# An Antibody Fv Against an Ester Cyclase: Design Review

The target is an ester cyclase from *Nonomuraea roseoviolacea*.

Target sequence: MLEMQKDVIRRIVREVFEQGNVEVVDELLAEDFVDHSLQHARFFSTASDREGFKQMALMARNGLSGLKAELDLVVAEGDLVAARVLATGVHDGPLMGVPPTGKPVDLADFHYFRFKNGKVSEHWNQFNALEVMQQLGVVPQP

Starting design (VH and VL, each numbered sequentially from its own first residue): VH: QVQLQQSGAELVKPGASVKISCKASGYSFTGKWMNWVKQRPGKGLEWIGQILPVFDLINYNGKFKGKATLTADKSSSTAYMQFSSLTSEDSAVYFCARIGQLLSNALDYWGQGTTLTVSS VL: DIQMTQTTSSLSASLGDRVSISCRASQDIRKYLNWYQQKPDGTVKLLIHYSSTLQSGVPSRFSGSGFGTDYSLTITNLEQEDIATYFCQQSYNDPLTFGAGTKLEIK

The predicted pose of the binder on its target:
């Protein structure tokens, strides 16, 4: 059960984010999936359902060439999986409203996934948006 | 409900300055790009620039750099565009519009427009 | 600057018709192509974004397609309320740029 939950997260990272196979979202996420991510509400007006999750993945895929997403740390307990994803790529498409800069991006992206009936039913994520903007050169380094 | 409420029509003389406002409601103002667009009859739509209030980050179309000044007041959720040294070429309808769509960077909500008339 | 071309400046059609409006970019814009409707009273709203994604609250008789440099907006079952000017716009790179518009009239 817990290893199967971790395997679902590994598929999301590789197939949805790295490979851009967003149709896999309909297989792995529940129909009533809800995304609670704070950045989702503050910086984006995408839907908090499966379609919104697909759009997030496409933005990352389109914005960063050579996107590599490594599932670095994974902890599972009950119906909850916590994950750290290390993402790298080159900013050669629109990302967070910023036109391509050609700069490298390197960030840690933190997630919680809740499972129901073998599918992801809820998601939370957090990353450092300020650090990304600094890496892109549009906000000064301290 | 997302709403962008712009200030009223302006009638000004050449050489003057004007400041147009765009009050936002129904969403997180500081985290989304606010854009300004010029529309003259027969000239189509021209993007002036954008501001991201949380970082005070401003991008101008080069055509409007030095002409337009974009600012935002985070406490009142209001974006401003100020023009200086007005000429008859500045007579137009001016829209504020936000970028809120994650993937597309589309202008998903528009203000009602502010008519600026520069008369000699 | 990326130039956006709408070769048809005006279009006349009957109620219930199907029409398509074309838009061409001067370079590959990777589906970062949006469509706007401006009603005669001057109000503007987003219809389609990212080439083919329908904006919330927009009737399904509107659809978009295209990739690379060539894009289109299709309206089926034309209604009186569809009298408007339609603009394409690229959001791939600064400055954001618009097509000149296609004015739709009902016969």
């Amino acid at each position: 059960m817990l290893e199967m939950q971790k395997d679902v997260i590994r598929r999301i990272v590789r197939e949805v984010f790295e490979q851009g196979n967003v149709e896999v979202v309909d297989e792995l996420l529940a129909e009533d999936f809800v995304d609670h991510s704070l950045q989702h509400a503050r910086f984006f007006s995408t839907a908090s359902d499966r379609e919104g999750f697909k759009q997030m993945a496409l933005m990352a895929r389109n914005g960063l060439s050579g996107l590599k997403a490594e599932l670095d740390l994974v902890v599972a307990e009950g119906d909850l999986v916590a994950a750290r994803v290390l993402a790298t790529g080159v900013h050669d498409g629109p990302l967070m409203g910023v036109p391509p800069t050609g700069k490298p991006v390197d960030l840690a992206d933190f997630h919680y996934f809740r499972f129901k009936n073998g599918k992801v039913s809820e998601h939370w994520n957090q990353f450092n948006a300020l650090e990304v903007m600094q890496q892109l050169g549009v906000v000064p380094q301290p | 409900q997302v709403q962008l409420q712009q200030s009223g029509a302006e009638l000004v003389k050449p050489g003057a300055s004007v400041k147009i406002s765009c009050k936002a409601s129904g969403y997180s103002f500081t985290g989304k790009w606010m854009n300004w667009v010029k529309q003259r009859p027969g000239k189509g739509l021209e993007w002036i620039g954008q501001i991201l209030p949380v970082f005070d980050l401003i991008n101008y179309n080069g055509k409007f750099k030095g002409k337009a000044t974009l600012t935002a007041d985070k406490s009142s959720s209001t974006a401003y565009m100020q023009f200086s040294s007005l000429t008859s070429e500045d007579s137009a309808v001016y829209f504020c519009a936000r970028i809120g769509q994650l993937l597309s960077n589309a202008l998903d909500y528009w203000g009602q427009g502010t008519t600026l008339t520069v008369s000699s | 600057d990326i130039q956006m071309t709408q070769t048809t400046s005006s279009l006349s059609a009957s109620l219930g018709d199907r029409v398509s409006i074309s838009c061409r970019a001067s370079q590959d814009i990777r589906k970062y192509l949006n469509w706007y409707q401006q009603k005669p009273d001057g109000t503007v709203k987003l219809l389609i974004h990212y080439s083919s994604t329908l904006q919330s609250g927009v009737p399904s008789r509107f659809s978009g397609s295209g990739f690379g440099t060539d894009y289109s907006l299709t309206i089926t079952n034309l209604e009186q309320e569809d009298i408007a000017t339609y603009f394409c716009q690229q959001s791939y790179n600064d400055p954001l740029t618009f097509g000149a518009g296609t004015k739709l009239e009902i016969k």

Every structure and every outcome described here was computed; none was measured in an experiment.

## CDR-L1 at the target's Pro94 loop

The first variant carried one mutation in CDR-L1, VL Y32R. It was predicted to be strongly damaging, and the starting design stayed as the baseline. In that baseline, VL Tyr32 lay against the target's Pro94, a pairing of aromatic ring and proline that is common in protein interfaces. The model could not place Arg32 reliably, so its new surroundings cannot be read. A likely reason for the loss is that arginine is charged and has no aromatic ring to offer the proline.

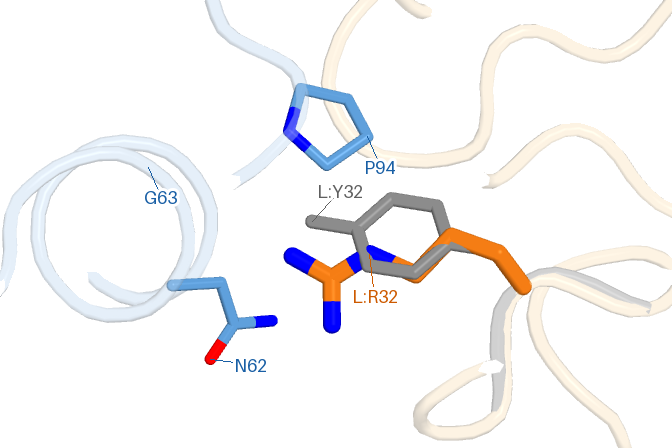
Close-up of VL Y32R laid onto the baseline's pose, with the old side chain in gray, the new one in orange and target residues Asn62, Gly63 and Pro94 in blue. Only one of the repeated predictions is pictured each time, with dashes for its possible hydrogen bonds; only those that persist from model to model count as bonds in the text.

The next variant changed the same residue to an acid, VL Y32D. Predicted binding was again far weaker, and the baseline was kept. Aspartate is short and negatively charged, and its position too was left uncertain by the model. Arginine and aspartate carry opposite charges, so the sign of the charge probably matters less than what both lack: the tyrosine ring that met Pro94.

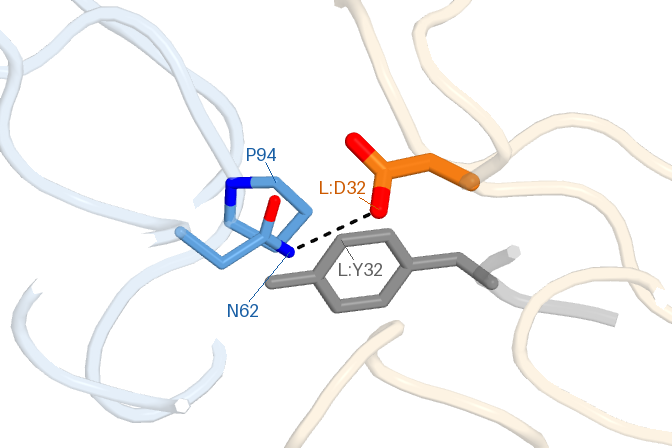
Close-up of VL Y32D, with target residues Asn62 and Pro94 drawn.

## The VH loops around Arg42, Leu58 and Met133

Two VH mutations came together in the next variant: S28R in CDR-H1 and V54T in CDR-H2. The calculation disfavored the pair by a plain margin, and the baseline did not change. Ser28 had rested against the target's Arg42, and Arg28 stayed there, bringing one positive charge close to another. Val54 had covered the target's Phe43, whereas Thr54 was left only near Arg42. VH Lys32 also lost its contact with the target's Ser45. Like-charge repulsion and a lost hydrophobic contact may both have contributed, but the pair cannot be separated.

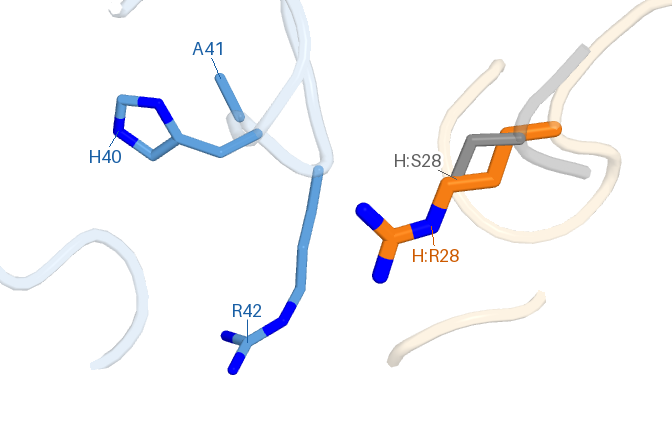
Close-up of VH S28R, with target residues His40, Ala41 and Arg42 drawn.

In CDR-H3, the mutation was VH L103G. It brought a large predicted loss, so the baseline stood. Leu103 had sat against the target's Leu58 and Met59, two hydrophobic helix residues. Glycine has no side chain with which to fill that space, which probably accounts for much of the loss. The loop around Gly103 was not modelled with confidence, so any wider rearrangement is unknown.

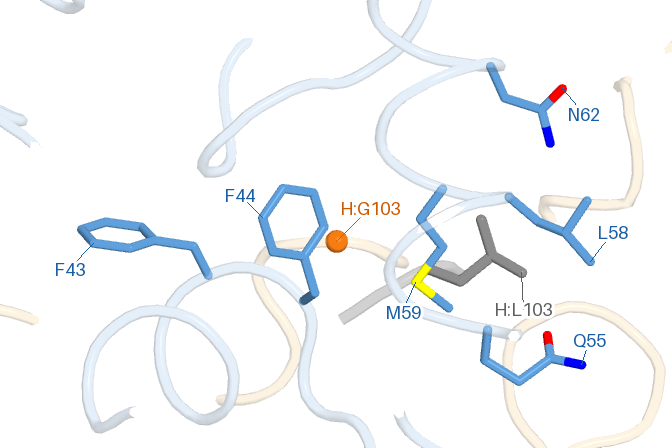
Close-up of VH L103G, with target residues Phe43, Phe44, Gln55, Leu58, Met59 and Asn62 drawn.

The next variant had a single CDR-H2 mutation, VH L52E, and was predicted to bind far more weakly than the baseline, which was retained. Leu52 had only grazed the target's Met133, and Glu52 made no lasting contact at all. The larger changes were elsewhere. VH Lys32 lost its side-chain hydrogen bonds to the backbone of Ala41 and Arg42, and VH Phe55 came away from Met133. A new contact from VH Leu102 to Ser45 and a salt bridge from VL Arg30 to Asp92 did not make up for this. A charged group beside a greasy methionine is a plausible cause.

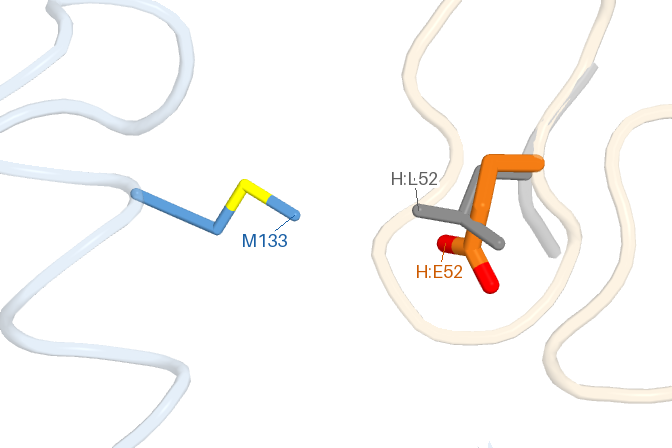
Close-up of VH L52E, with target residue Met133 drawn.

## CDR-L3 at Pro94, and CDR-H2 at the C-terminal end

In CDR-L3, the variant carried VL Y92Q. This was another large predicted loss, and the baseline was unchanged. Tyr92 had lain on the target's Pro94, next to VL Tyr32. Gln92 was left at the margin of Asp92, Gly93, Pro94 and Pro100 without settling on any of them. VH Asn105 gained a contact with Gly97 and a side-chain hydrogen bond to its backbone, while VH Lys32 lost Ser45. Glutamine is polar and not aromatic, so it was probably a poor substitute against proline.

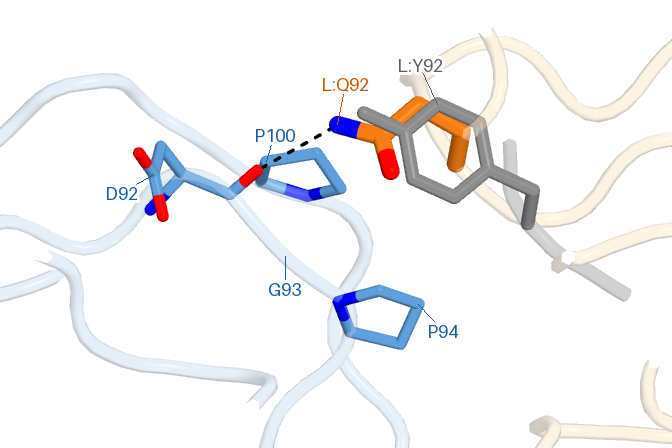
Close-up of VL Y92Q, with target residues Asp92, Gly93, Pro94 and Pro100 drawn.

At the far side of the interface, the CDR-H2 mutation was VH L57F. It was predicted to weaken binding, though less severely than Y92Q, and was not carried forward. Leu57 had covered the target's Val138. Phe57 reached further, touching Leu130, Met133, Val138 and Pro140, and new contacts to Gly97 and Asp92 formed elsewhere. Yet VH Lys32 lost its hydrogen bonds to the backbone of Ala41 and Arg42, along with its contact to Ser45. The bulkier ring may have been accommodated at the expense of CDR-H1; more local contact did not mean stronger predicted binding.

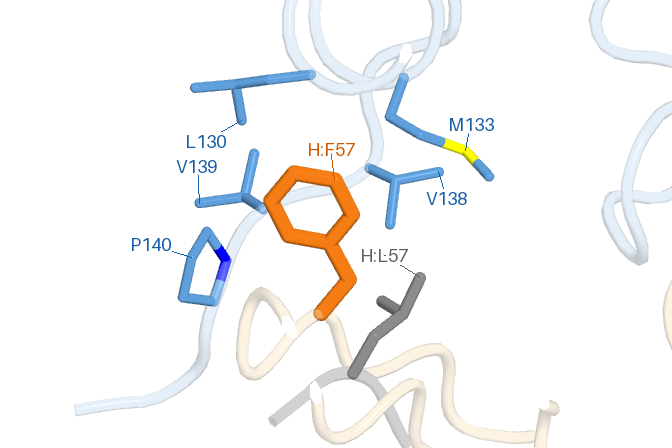
Close-up of VH L57F, with target residues Leu130, Met133, Val138, Val139 and Pro140 drawn.

## The CDR-H3 rim and its neighbors

The next variant joined VH L52F in CDR-H2 to VH N105F in CDR-H3. The calculation strongly disfavored it, and the baseline held. Beforehand, both residues were peripheral: Leu52 near the target's Met133, Asn105 near Pro94 and Gly97. Neither phenylalanine could be placed with any certainty, so the contacts do not explain the result. The extra bulk may have been hard to fit, but which position suffered is unresolved.

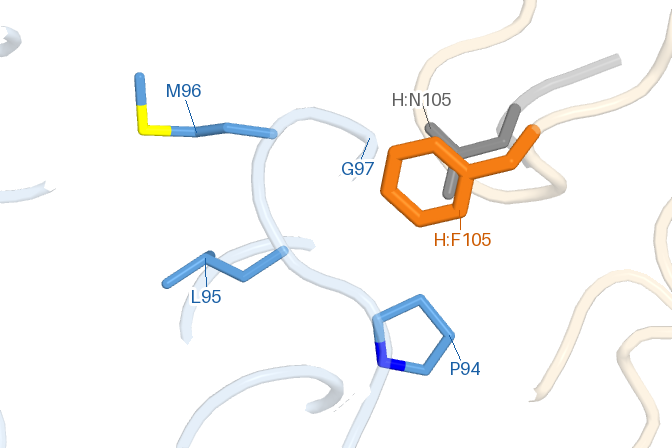
Close-up of VH N105F, with target residues Pro94, Leu95, Met96 and Gly97 drawn.

VH L103F and VL Y92F were then combined. The pair was predicted to be tolerated, with binding about level with the baseline, which was not replaced. Phe103 kept Leu58 and exchanged Met59 for Gln55, while Phe92 remained against Pro94. VL Arg30 gained a salt bridge with Asp92. Against that, VH Lys32 lost its hydrogen bond to the backbone of Ala41 and its contact with Ser45, and VH Phe55 lost Met133. Both replacements kept a large hydrophobic or aromatic group in place, which probably explains the tolerance.

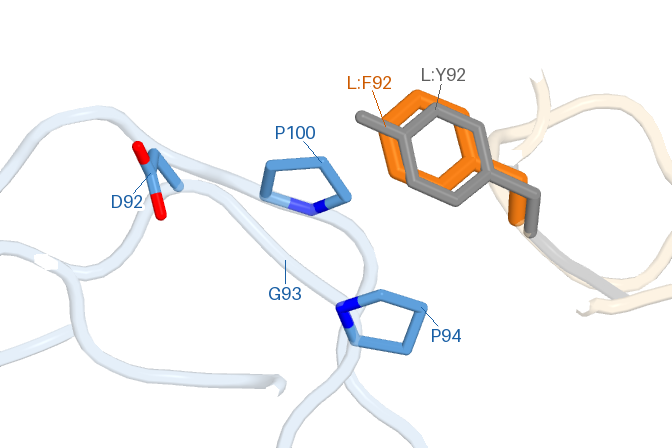
Close-up of VL Y92F, with target residues Asp92, Gly93, Pro94 and Pro100 drawn.

## CDR-H1 and CDR-H3 over the Arg42–Ser45 stretch

A CDR-H1 mutation, VH G31Y, gave a clear predicted gain and became the new baseline. Gly31 had merely approached the target's Arg42 and Phe43; Tyr31 lay firmly against both. An aromatic ring can stack with phenylalanine and also sits well beside arginine's side chain, so the gain plausibly came from filling space that glycine left empty.

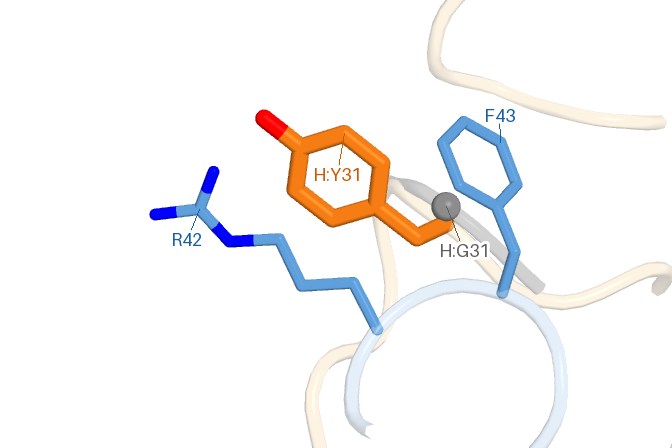
Close-up of VH G31Y, with target residues Arg42 and Phe43 drawn.

On that baseline, the CDR-H3 mutation VH Q101M was predicted to be advantageous, again by a plain margin, and was carried forward. Gln101 had hovered at the edge of Phe44, Ser45 and Gln55. Met101 instead settled among Phe43, Phe44, Met96 and Gly97. VH Leu102 gained Ser45 but lost Phe43, and VH Lys32 gave up hydrogen bonds to the backbone of Ala41 and to Ser45. Methionine is hydrophobic and flexible, which suits a mostly nonpolar surface; this probably outweighed the lost polar contacts.

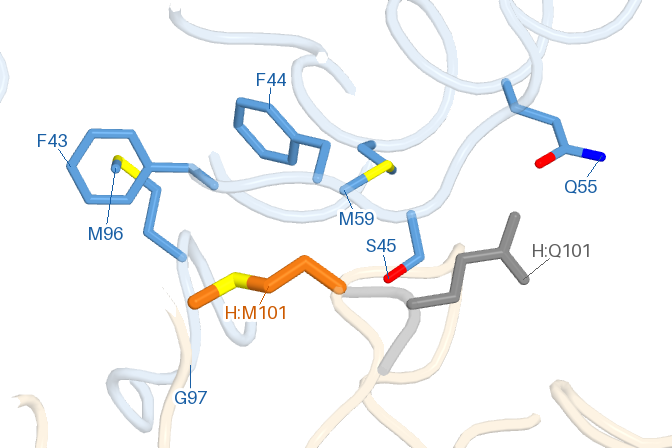
Close-up of VH Q101M, with target residues Phe43, Phe44, Ser45, Gln55, Met59, Met96 and Gly97 drawn.

Next came VH K32L in CDR-H1 with VH D108K in CDR-H3. Predicted binding was far weaker, and the baseline kept its place. Lys32 had made a side-chain hydrogen bond to the backbone of Arg42. Leu32 found Phe43 and Ser45, but its side chain cannot hydrogen-bond. Asp108 had been only near Ser45, and Lys108 made no stable contact. Met101 also lost Phe43 and Met96, and Leu102 lost Ser45. The missing hydrogen bond may be part of the cause, though the charge reversal at 108 cannot be ruled out.

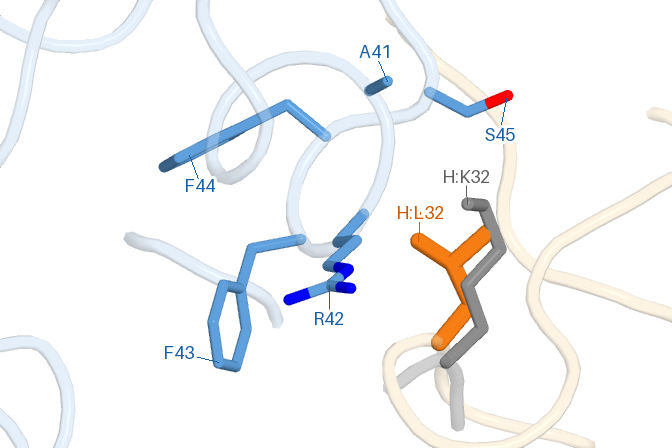
Close-up of VH K32L, with target residues Ala41, Arg42, Phe43, Phe44 and Ser45 drawn.

Two neighboring CDR-H1 mutations, VH Y31L and VH W33Y, made up the following variant. The calculation favored it plainly, and it became the baseline. Leu31 kept the contacts with Arg42 and Phe43, and Tyr33 preserved both the side-chain hydrogen bond to the backbone of Met96 and the contact with Gly97. Lys32 gained hydrogen bonds to Ser45 and to the backbone of Phe43, and Met101 gained Ser45. In exchange, Val54, Phe55 and Met101 lost Phe43. The smaller side chains may have let Lys32 settle better, but the two effects were not separated.

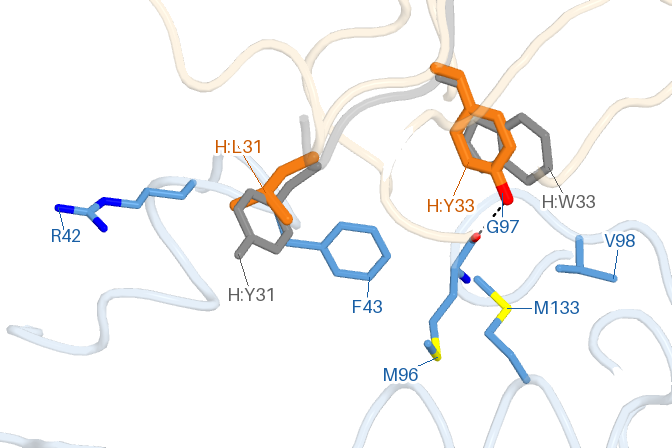
Close-up of VH W33Y and Y31L, with target residues Arg42, Phe43, Met96, Gly97, Val98 and Met133 drawn.

## CDR-L2 at Asn62, and the VH residues near Gly97

In CDR-L2, VL Y50P was predicted to weaken binding, a plain loss that left the baseline in place. Tyr50 had lain against the target's Leu58 and hydrogen-bonded to Asn62. Pro50 did neither, and a new hydrogen bond from the VL Arg30 side chain to the backbone of Asp92 did not compensate. Proline's side chain is small and cannot hydrogen-bond, which fits the loss.

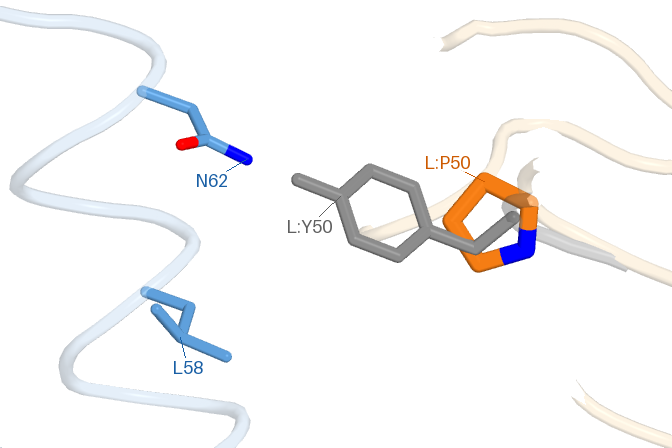
Close-up of VL Y50P, with target residues Leu58 and Asn62 drawn.

The next variant paired VH Y33S in CDR-H1 with VH Q50N in CDR-H2. Predicted binding was essentially unchanged, and the mutations were not adopted. Tyr33 had contacted Gly97 and hydrogen-bonded to the backbone of Met96; Ser33 did neither. Gln50 had only skirted Gly97, and Asn50 lost even that. Lys32 also dropped its hydrogen bond to the backbone of Arg42. The contacts alone would suggest a loss, so they do not explain this result.

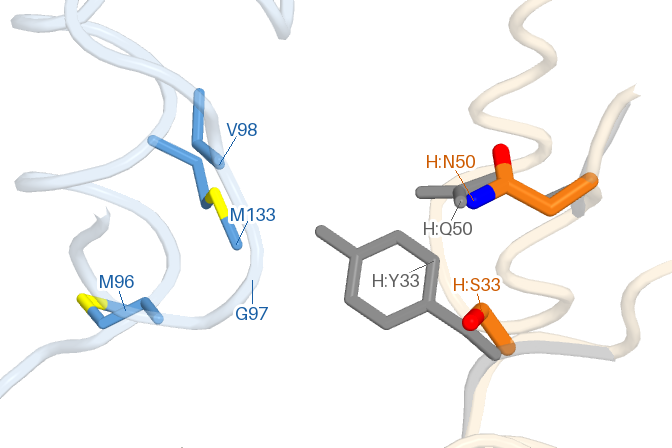
Close-up of VH Y33S and Q50N, with target residues Met96, Gly97, Val98 and Met133 drawn.

## The assembled interface

The best design overall was the variant that introduced Y31L and W33Y. Relative to the start it carried VH G31L, W33Y and Q101M, and its predicted gain over that start was large.

Final design (VH and VL): VH: QVQLQQSGAELVKPGASVKISCKASGYSFTLKYMNWVKQRPGKGLEWIGQILPVFDLINYNGKFKGKATLTADKSSSTAYMQFSSLTSEDSAVYFCARIGMLLSNALDYWGQGTTLTVSS VL: DIQMTQTTSSLSASLGDRVSISCRASQDIRKYLNWYQQKPDGTVKLLIHYSSTLQSGVPSRFSGSGFGTDYSLTITNLEQEDIATYFCQQSYNDPLTFGAGTKLEIK

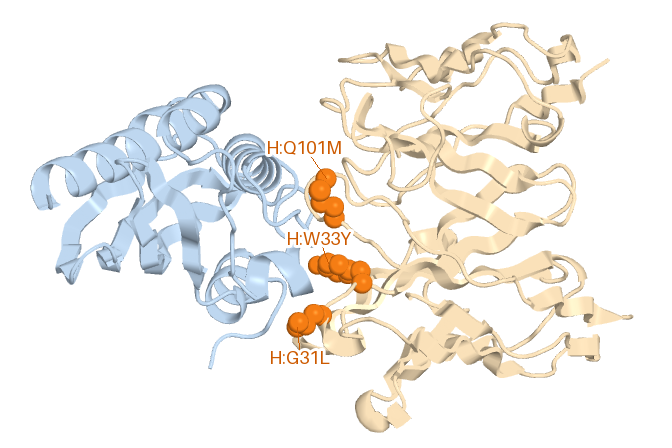
The whole final complex, with the target in pale blue, the binder in pale orange and the side chains that differ from the start as orange spheres.

## What this target wants from a binder

The predictions favor a hydrophobic VH surface over Phe43, Phe44, Leu58 and Met59. At VH 31, a side chain that covers Arg42 and Phe43 was better than glycine; tyrosine did this alone, while leucine's further gain came alongside W33Y. At VH 101, methionine was preferred to glutamine. VH 103 needs hydrophobic bulk: leucine served well, phenylalanine was tolerated in a pair, and glycine was damaging.

VH Lys32 is best kept for its hydrogen bonds to the Arg42–Ser45 stretch, although its replacement was tested only together with D108K. VH 33 looks more permissive: tyrosine was accepted, and serine held level when paired with Q50N. In CDR-H2, the predictions favor leucine at 57 over phenylalanine and argue against glutamate at 52.

On the VL side, Pro94 calls for aromatic rings. Tyrosine at 32 should not give way to a charged residue, and position 92 suits tyrosine, or perhaps phenylalanine, but not glutamine. Tyrosine at VL 50 serves both Leu58 and Asn62, and proline there is best avoided. Extra positive charge near Arg42 also looks unwise, though S28R was tried only with V54T. Above all, added contacts are no guarantee of a predicted gain, as L57F showed.